# Shaping a nanobody against a BolA/IbaG family protein

This site asks a binder to handle two kinds of chemistry at once: a β-strand edge with backbone groups available for hydrogen bonding, and neighbouring helices that mix polar and hydrophobic side chains. The target is a BolA/IbaG family iron-sulfur metabolism protein from Gammaproteobacteria. All structures here are models, and every verdict on binding is a prediction from the modelled interface, not a measurement.

Target sequence: MQDTIAKRLREAIAVEHLEVNMDGDRCALLVVSDAFEGLNAVKRQQLVYQHIGEFISSGEIHAVSINALTGAQWRAK

Starting nanobody: QVQLVESGGGLVQAGDSLRLACAASGITDSIQTMGWFRQAPGKEREYIARIIWSTGTAYYADSVKGRYTISRDNAKNTAYLQMNSLKPEDTANYYCAASDFIFYDPKIDDLAYWGQGTQVTVSS

Backbone model:
Amino acid sequence: MQDTIAKRLREAIAVEHLEVNMDGDRCALLVVSDAFEGLNAVKRQQLVYQHIGEFISSGEIHAVSINALTGAQWRAK
Amino acid sequence: QVQLVESGGGLVQAGDSLRLACAASGITDSIQTMGWFRQAPGKEREYIARIIWSTGTAYYADSVKGRYTISRDNAKNTAYLQMNSLKPEDTANYYCAASDFIFYDPKIDDLAYWGQGTQVTVSS
Repeated sequence: MQDTIAKRLREAIAVEHLEVNMDGDRCALLVVSDAFEGLNAVKRQQLVYQHIGEFISSGEIHAVSINALTGAQWRAK
Repeated sequence: QVQLVESGGGLVQAGDSLRLACAASGITDSIQTMGWFRQAPGKEREYIARIIWSTGTAYYADSVKGRYTISRDNAKNTAYLQMNSLKPEDTANYYCAASDFIFYDPKIDDLAYWGQGTQVTVSS
């Protein structure tokens, strides 16, 4: 499941850094991309969710958390 | 940390409508789900509705489907629950809840943040 999600996201978003972490039936995503420049937190989350939402709606994953950062935000961290 | 404060509860008659609000404050950028649960006297807390914060997509328990509408205002960090055609069995303490996760089917243990509750009483 982790590899499937990662492949989906890399195909859809130009990622600088990507972490897909499973903790039981919960998935935590860290997506770093300059595609998020100019977007507020809600819009950045929406951009990521549109590509993986089917895994939640199908029940393949119970829960997902989305942390979507620009490259600048990531490097400042 | 996130704080949730419910408002809008009260005493109404069967058939009436009521609108609840849940205002979130603190570090709210991480919230991805807000929802409502209720607890009637002597019963366990029951899931009734949730909204995906980023998309506005709403989901409802069968017990309230067609009568309740959940919505949100991102600018105010507030979720609303519009309750129509209220029945005496809707009498309960209504709790707002939130999470940093989007869930397929949320359970009480899935929610990280809870409000103190607001009482809704529906008389016949």

Numbering is sequential along each chain, with no antibody scheme applied. Target residues are labelled as such, and all others belong to the nanobody. Each trial is compared with the reference, the best design up to that point.

## The CDR loops along helix and strand

Trial 1 combines Asp29→Tyr in CDR1 with Ile102→Leu in CDR3. Asp29 makes a backbone hydrogen bond with target Gln45, while Ile102 rests against target Tyr49 and pairs its backbone with target Val64. The variant is predicted to bind more weakly, and no reliable pose emerges. Losing a strand-favouring, β-branched residue at 102 may matter, but so may the bulk added at 29.

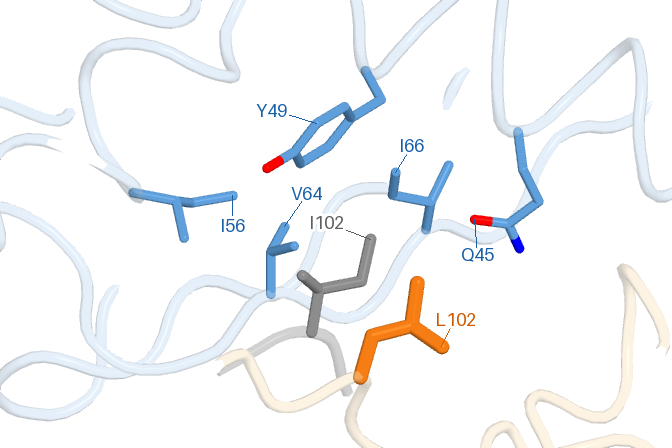
Ile102→Leu near target Tyr49, Val64 and Ile66, with the old side chain gray, the new one orange and target residues blue. These views use one predicted model apiece and draw its polar contacts as dashes; only those that persist from model to model count as bonds in the text.

Trial 2 changes CDR2 with Ser54→Val and Thr55→Pro. Ser54 lies against Gln45 and Gln46 of the target helix, and Thr55 only grazes target Gln46 and Tyr49. The pair is predicted to impair binding. The model cannot place the nanobody confidently, perhaps because proline distorts the loop.

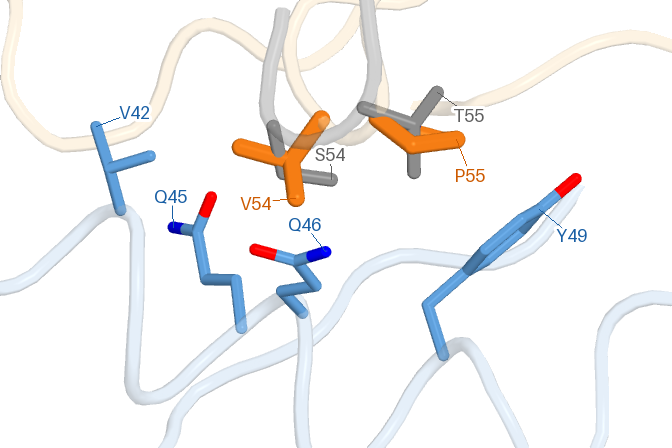
Ser54→Val and Thr55→Pro beside target Val42, Gln45, Gln46 and Tyr49.

In trial 3, Ile52→Lys alters a CDR2 contact with target Tyr49, and Asp105→Ser a CDR3 residue that brushes target His62. Predicted binding is weaker, again without a dependable pose. A charge where a hydrocarbon met the ring is a plausible cause.

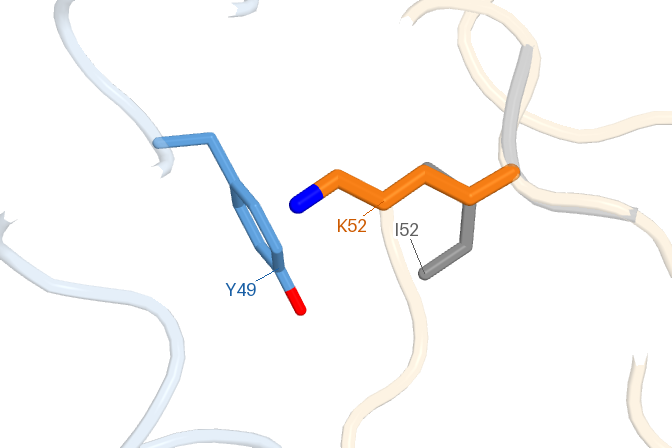
Ile52→Lys beside target Tyr49, with the variant laid onto the earlier design's pose.

Trial 4 tests Phe101→Met and Asp105→Glu. Phe101 covers target Arg26 and the strand residues Ala63, Val64 and Ser65, and Asp105 is peripheral. Predicted binding is about the same, so the reference stays. Met101 loses the arginine but keeps the strand contacts, which may suffice here, and Glu105 remains marginal.

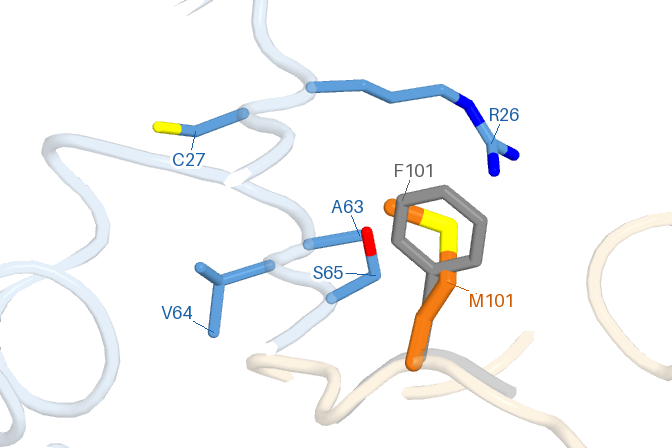
Phe101→Met over target Arg26, Ala63, Val64 and Ser65.

Trial 5 pairs Ser54→Gln, facing the target's two helix glutamines, with Asp110→Leu in CDR3. Asp110 forms a salt bridge with target Arg26 and a hydrogen bond with target His62. This design is predicted to bind more weakly and has no trustworthy pose. Leucine can make neither polar interaction, though Gln54 could share the blame.

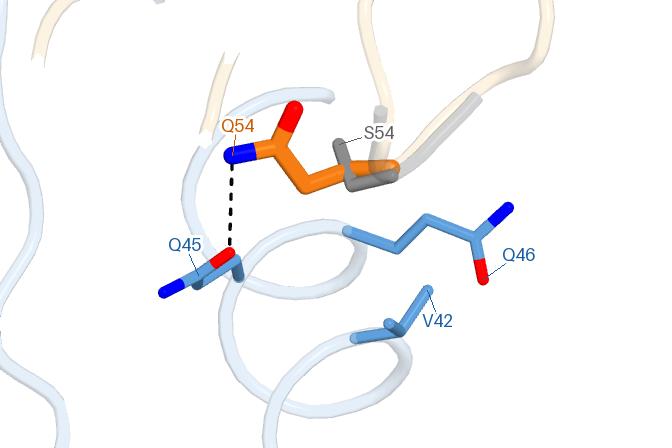
Ser54→Gln near target Val42, Gln45 and Gln46.

Trial 6 makes Ile102→Tyr and Tyr104→Ser, at the residues whose backbones pair with target Val64 and His62. Tyr104 also lies against target Ile56, Ser57 and Gly59. The mutations are predicted to impair binding, and the pose is uncertain. Tyrosine may crowd position 102, while serine would leave little to cover target Ile56.

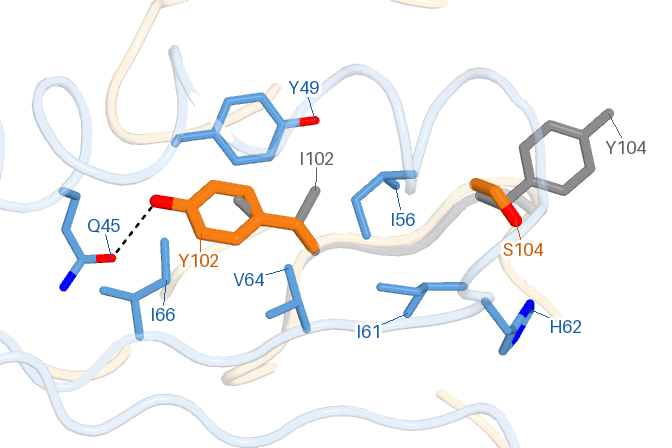
Ile102→Tyr and Tyr104→Ser among target Tyr49, Ile56, His62 and Val64.

Trial 7 introduces Ser54→Ile, against target Gln45 and Gln46, and Phe101→Tyr, over target Arg26 and the strand. The variant is predicted to bind more tightly and becomes the reference. Ile54 extends to target Tyr49 and adds a backbone hydrogen bond with target Gln46, while Tyr101 keeps the old ring's partners. Thr55 now packs against target Tyr49 and Phe103 against target Arg26, although Gln32 loses its packing. Fuller coverage of the helix is a likely reason, but neither mutation is tested alone.

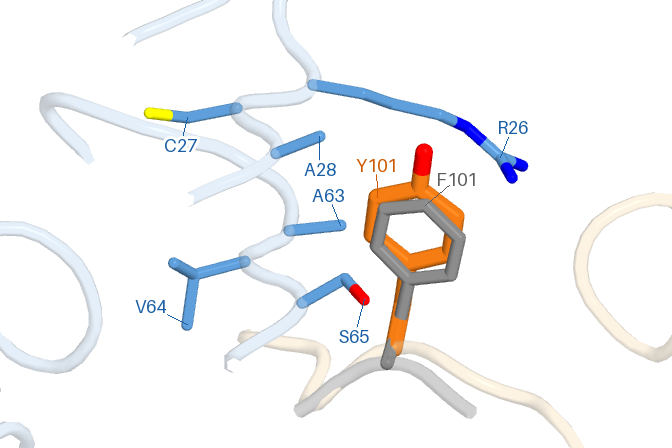
Phe101→Tyr over target Arg26, Ala63, Val64 and Ser65.

## The rim and the CDR3 strand

Trial 8 brings Ala58→Thr in CDR2 and Pro106→Asp in CDR3, where neither original residue steadily touches the target. The pair is predicted to improve binding, and both are carried forward. The new residues make no steady contact either. Elsewhere, Asp29 gains target Ala41 and Gln32 regains target Ser65 and Ile66, while CDR3 sheds some interactions, including Asp110's hydrogen bond to target His62. The contacts do not explain the gain, which could reflect loop shape.

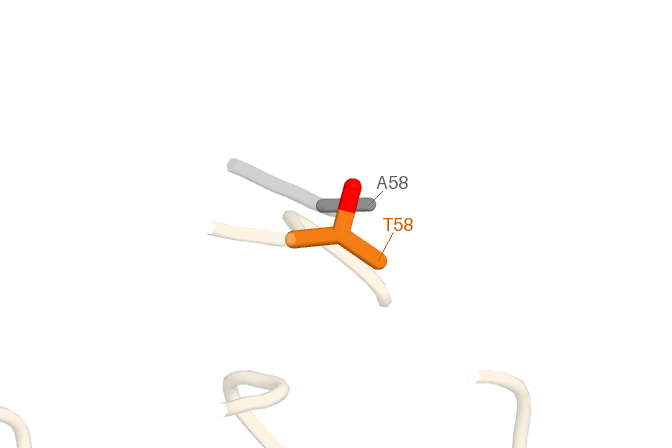
Ala58→Thr, with no target residue close enough to be drawn.

Trial 9 applies Ile102→Val and Tyr104→Asn. Ile102 still meets target Tyr49 and Val64. Tyr104 now hydrogen-bonds to target Tyr49 and packs against target Ile56, Ser57 and Val64. Weaker binding is predicted. Val102 keeps its contacts, whereas Asn104 holds target Ile56 and adds a hydrogen bond to target His62 but loses the ring's other three partners. Gln32 also loses packing. Both backbone pairings survive, suggesting that they need side-chain coverage too.

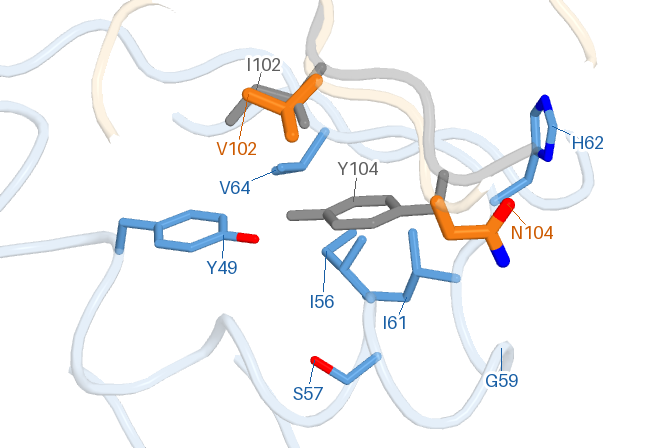
Ile102→Val and Tyr104→Asn near target Tyr49, Ile56, His62 and Val64.

Trial 10 combines Phe103→Arg with Asp105→His. Phe103 rests on target His62 and Ala63, and Asp105 now hydrogen-bonds to that histidine. The change is predicted to impair binding. Arg103 makes only glancing contact, His105 none that lasts, and Lys107 loses a backbone hydrogen bond with target His62. A positive charge near target Arg26 may also be unwelcome.

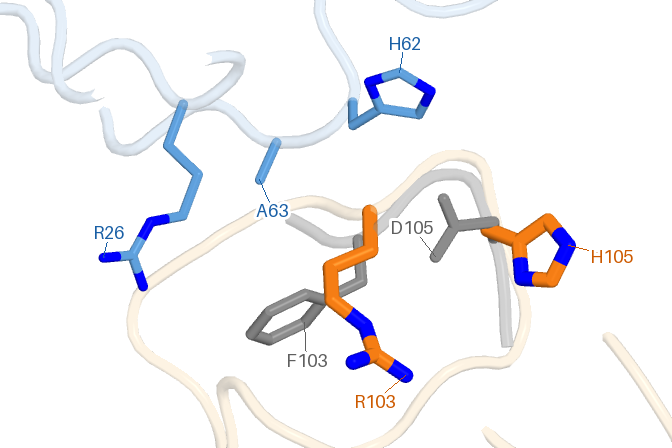
Phe103→Arg and Asp105→His near target Arg26, His62 and Ala63.

Trial 11 tries Phe103→Asn and Lys107→Gln, again at the ring on target His62 and Ala63, and at the lysine making that backbone bond. The variant is predicted to bind much more weakly, with no reliable pose. A small amide probably replaces the ring's nonpolar surface poorly, though Gln107 may contribute.

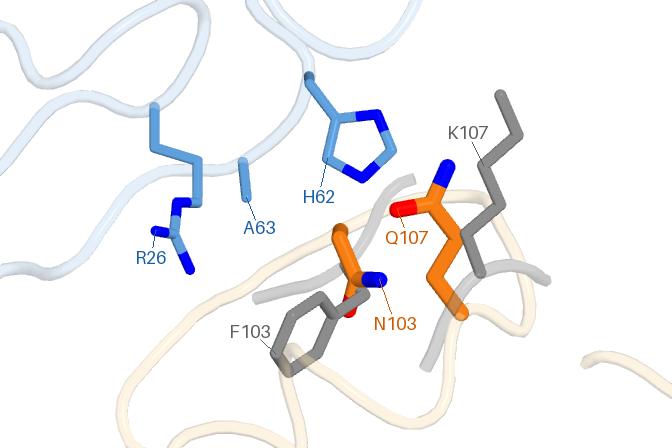
Phe103→Asn and Lys107→Gln, with target Arg26, His62 and Ala63.

Trial 12 replaces two rings through Phe103→Leu and Tyr104→Asp, the first on target His62 and Ala63, the second reaching target Tyr49, Ile56, Ser57 and Val64. Predicted binding weakens. Leu103 retains only target Ala63, Asp104 engages only target His62, and Gln32 and Lys107 lose contacts. As with asparagine, an extra hydrogen bond to the histidine seems poor compensation for lost packing.

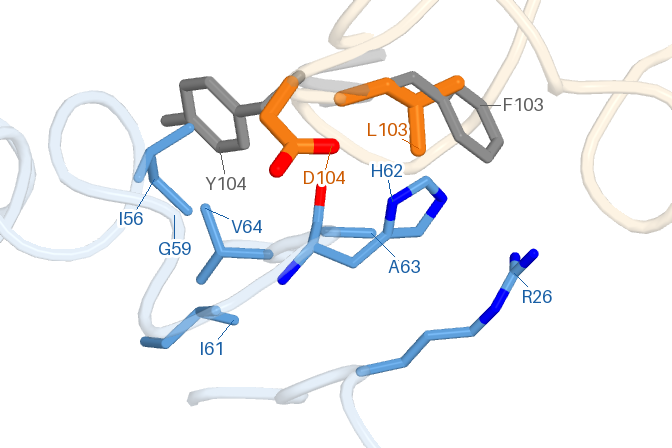
Phe103→Leu and Tyr104→Asp near target Ile56, His62, Ala63 and Val64.

## CDR1 and CDR3 along the strand

Trial 13 makes Ser30→Thr and Gln32→Leu in CDR1. Ser30 has no steady contact, while Gln32 touches target Gln45, Ser65 and Ile66 and hydrogen-bonds to the Ile66 backbone. The pair is predicted to improve binding and becomes the reference. Thr30 reaches target Asn67, and Leu32 keeps all three packing partners. Its hydrophobic fit between helix and strand may outweigh the loss of both the glutamine's hydrogen bond and Asp100's backbone bond with target Ser65.

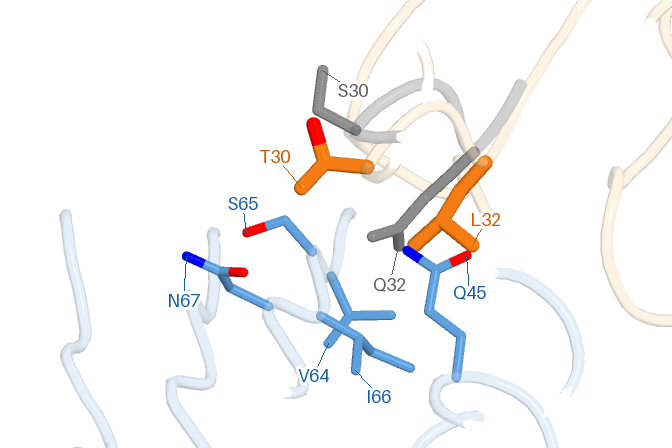
Ser30→Thr and Gln32→Leu near target Gln45, Ser65, Ile66 and Asn67.

Trial 14 tests Thr30→Ser, at the contact with target Asn67, and Leu32→Ile, amid target Gln45, Ser65 and Ile66. Much weaker binding is predicted. Ser30 only skims target Gln45 and Ile32 loses target Ser65, although Asp109 gains a backbone hydrogen bond with target Arg26. Branching nearer the backbone may fit position 32 poorly.

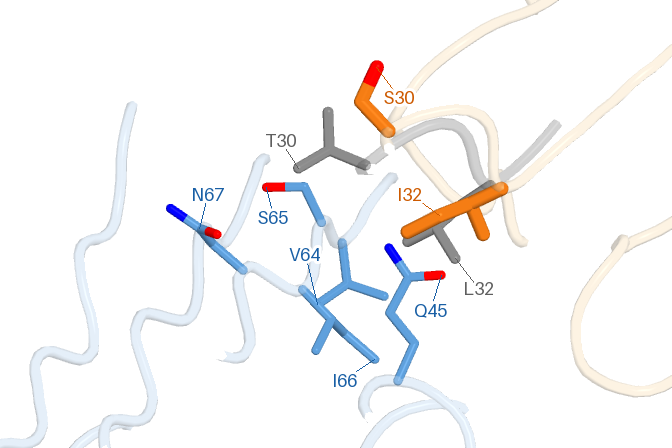
Thr30→Ser and Leu32→Ile near target Gln45, Ser65, Ile66 and Asn67.

Trial 15 repeats Thr30→Ser, this time with Asp105→Gln, changing the partners of target Asn67 and His62. Predicted binding is essentially unchanged, and the reference stays. Both contacts disappear, and Tyr104 trades target Val64 and its hydrogen bond to target Tyr49 for target Gly59. These interactions look dispensable, which points to Ile32 as the main problem in trial 14.

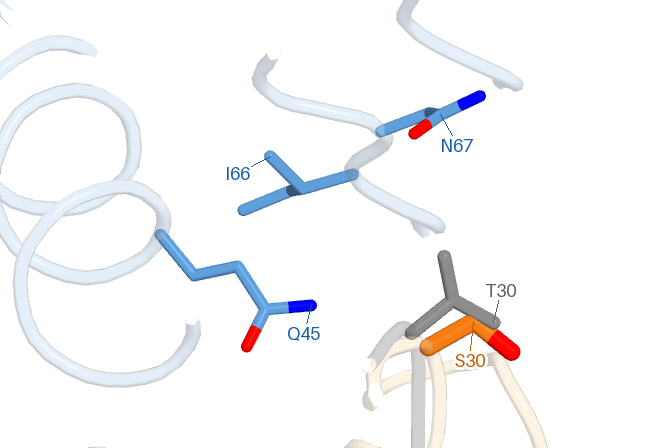
Thr30→Ser near target Gln45, Ile66 and Asn67.

Trial 16 joins Thr30→Ser, beside target Asn67, with Tyr101→Met, where the ring spans target Arg26, Ala63, Val64 and Ser65. This variant is predicted to bind more weakly. Ser30 again loses target Asn67, and Met101 loses target Ser65. Since Ser30 was tolerated in trial 15, methionine is the likelier cause. It roughly matched phenylalanine in trial 4, so either tyrosine offers more or the context matters.

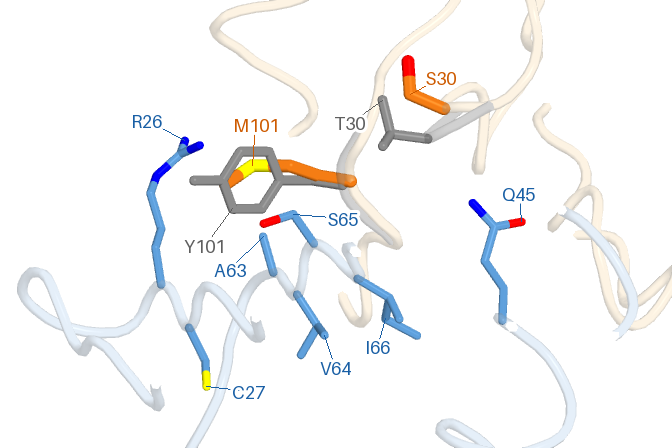
Thr30→Ser and Tyr101→Met, with target Arg26, Gln45, Ala63, Val64 and Ser65.

Trial 17 combines Tyr101→Met with Asp110→Ile, changing both the ring on target Arg26 and the acid salt-bridged to it. The pair is predicted to impair binding severely. Met101 keeps all four partners this time, and Ile110 still touches the arginine, but the salt bridge is gone. Tyr104 also loses target Val64 and its bond to target Tyr49. Together with trial 5, this suggests that the charge at 110 matters.

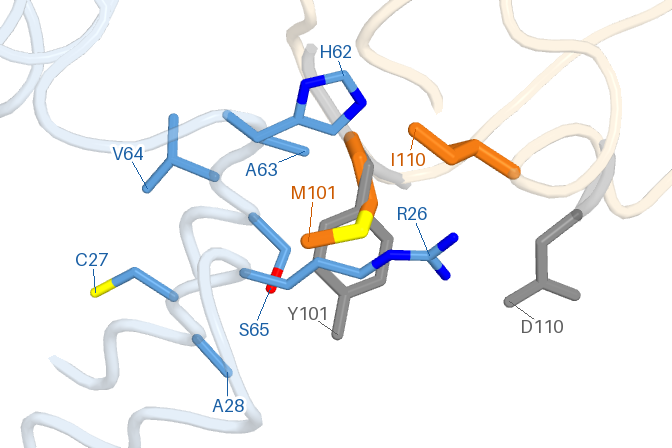
Tyr101→Met and Asp110→Ile around target Arg26, His62, Ala63 and Ser65.

Trial 18 makes Leu32→Val and Tyr104→Phe. Leu32 meets target Gln45, Ser65 and Ile66, while Tyr104 packs against target Ile56, Ser57 and Val64 and hydrogen-bonds to target Tyr49. The design is predicted to bind much more weakly. Val32 scarcely reaches the target, and Ile54 loses its packing on target Gln46. Phe104 still packs broadly but cannot make the side-chain hydrogen bond. That bond was expendable in trial 15, so the short valine is the stronger suspect.

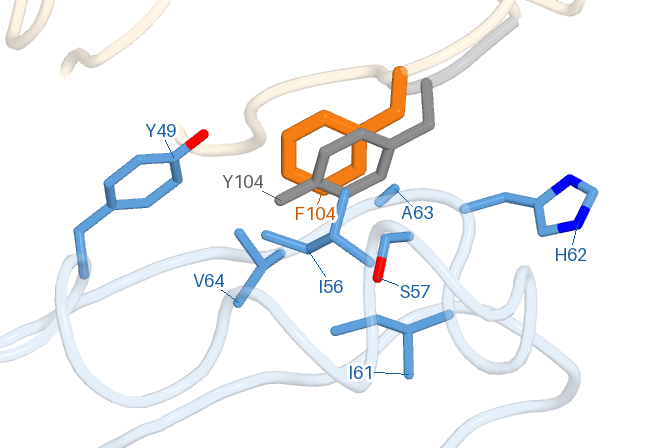
Tyr104→Phe among target Tyr49, Ile56, His62, Ala63 and Val64.

## The whole interface

The best design comes from trial 13 and carries Ser30→Thr, Gln32→Leu, Ser54→Ile, Ala58→Thr, Phe101→Tyr and Pro106→Asp. It is predicted to bind much more tightly than the start, with a moderately confident modelled interface.

Final nanobody: QVQLVESGGGLVQAGDSLRLACAASGITDTILTMGWFRQAPGKEREYIARIIWITGTTYYADSVKGRYTISRDNAKNTAYLQMNSLKPEDTANYYCAASDYIFYDDKIDDLAYWGQGTQVTVSS

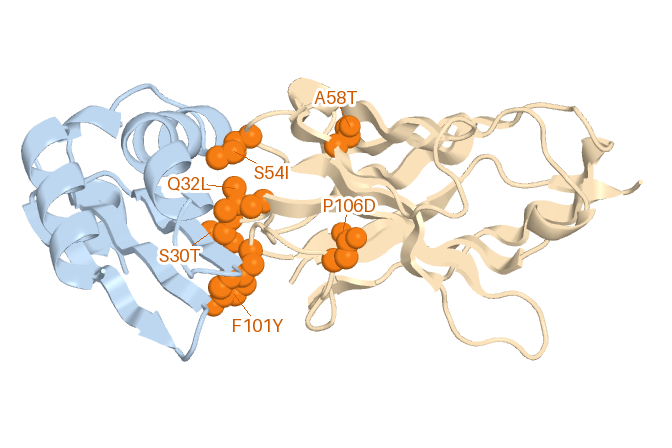
The final complex, with the target pale blue, the nanobody pale orange and side chains that differ from the start as orange spheres.

Mutations always came in pairs, so single-position preferences are inferences. The predictions favor a CDR3 that pairs its backbone with target His62 and Val64 and covers that surface with large side chains: tyrosine at 101, a β-branched hydrophobe at 102, and aromatic rings at 103 and 104. They also favor an acid at 110 for target Arg26, leucine at 32 between helix and strand, and isoleucine at 52 and 54 on the helix side. Positions 30 and 105 look more forgiving, while Thr58 and Asp106 seem to help indirectly.

The changes to avoid, by these predictions, are β-branched residues at 32, small or charged replacements for the rings at 103 and 104, and hydrophobes at 110. Lysine at 52 and proline at 55 also warrant caution.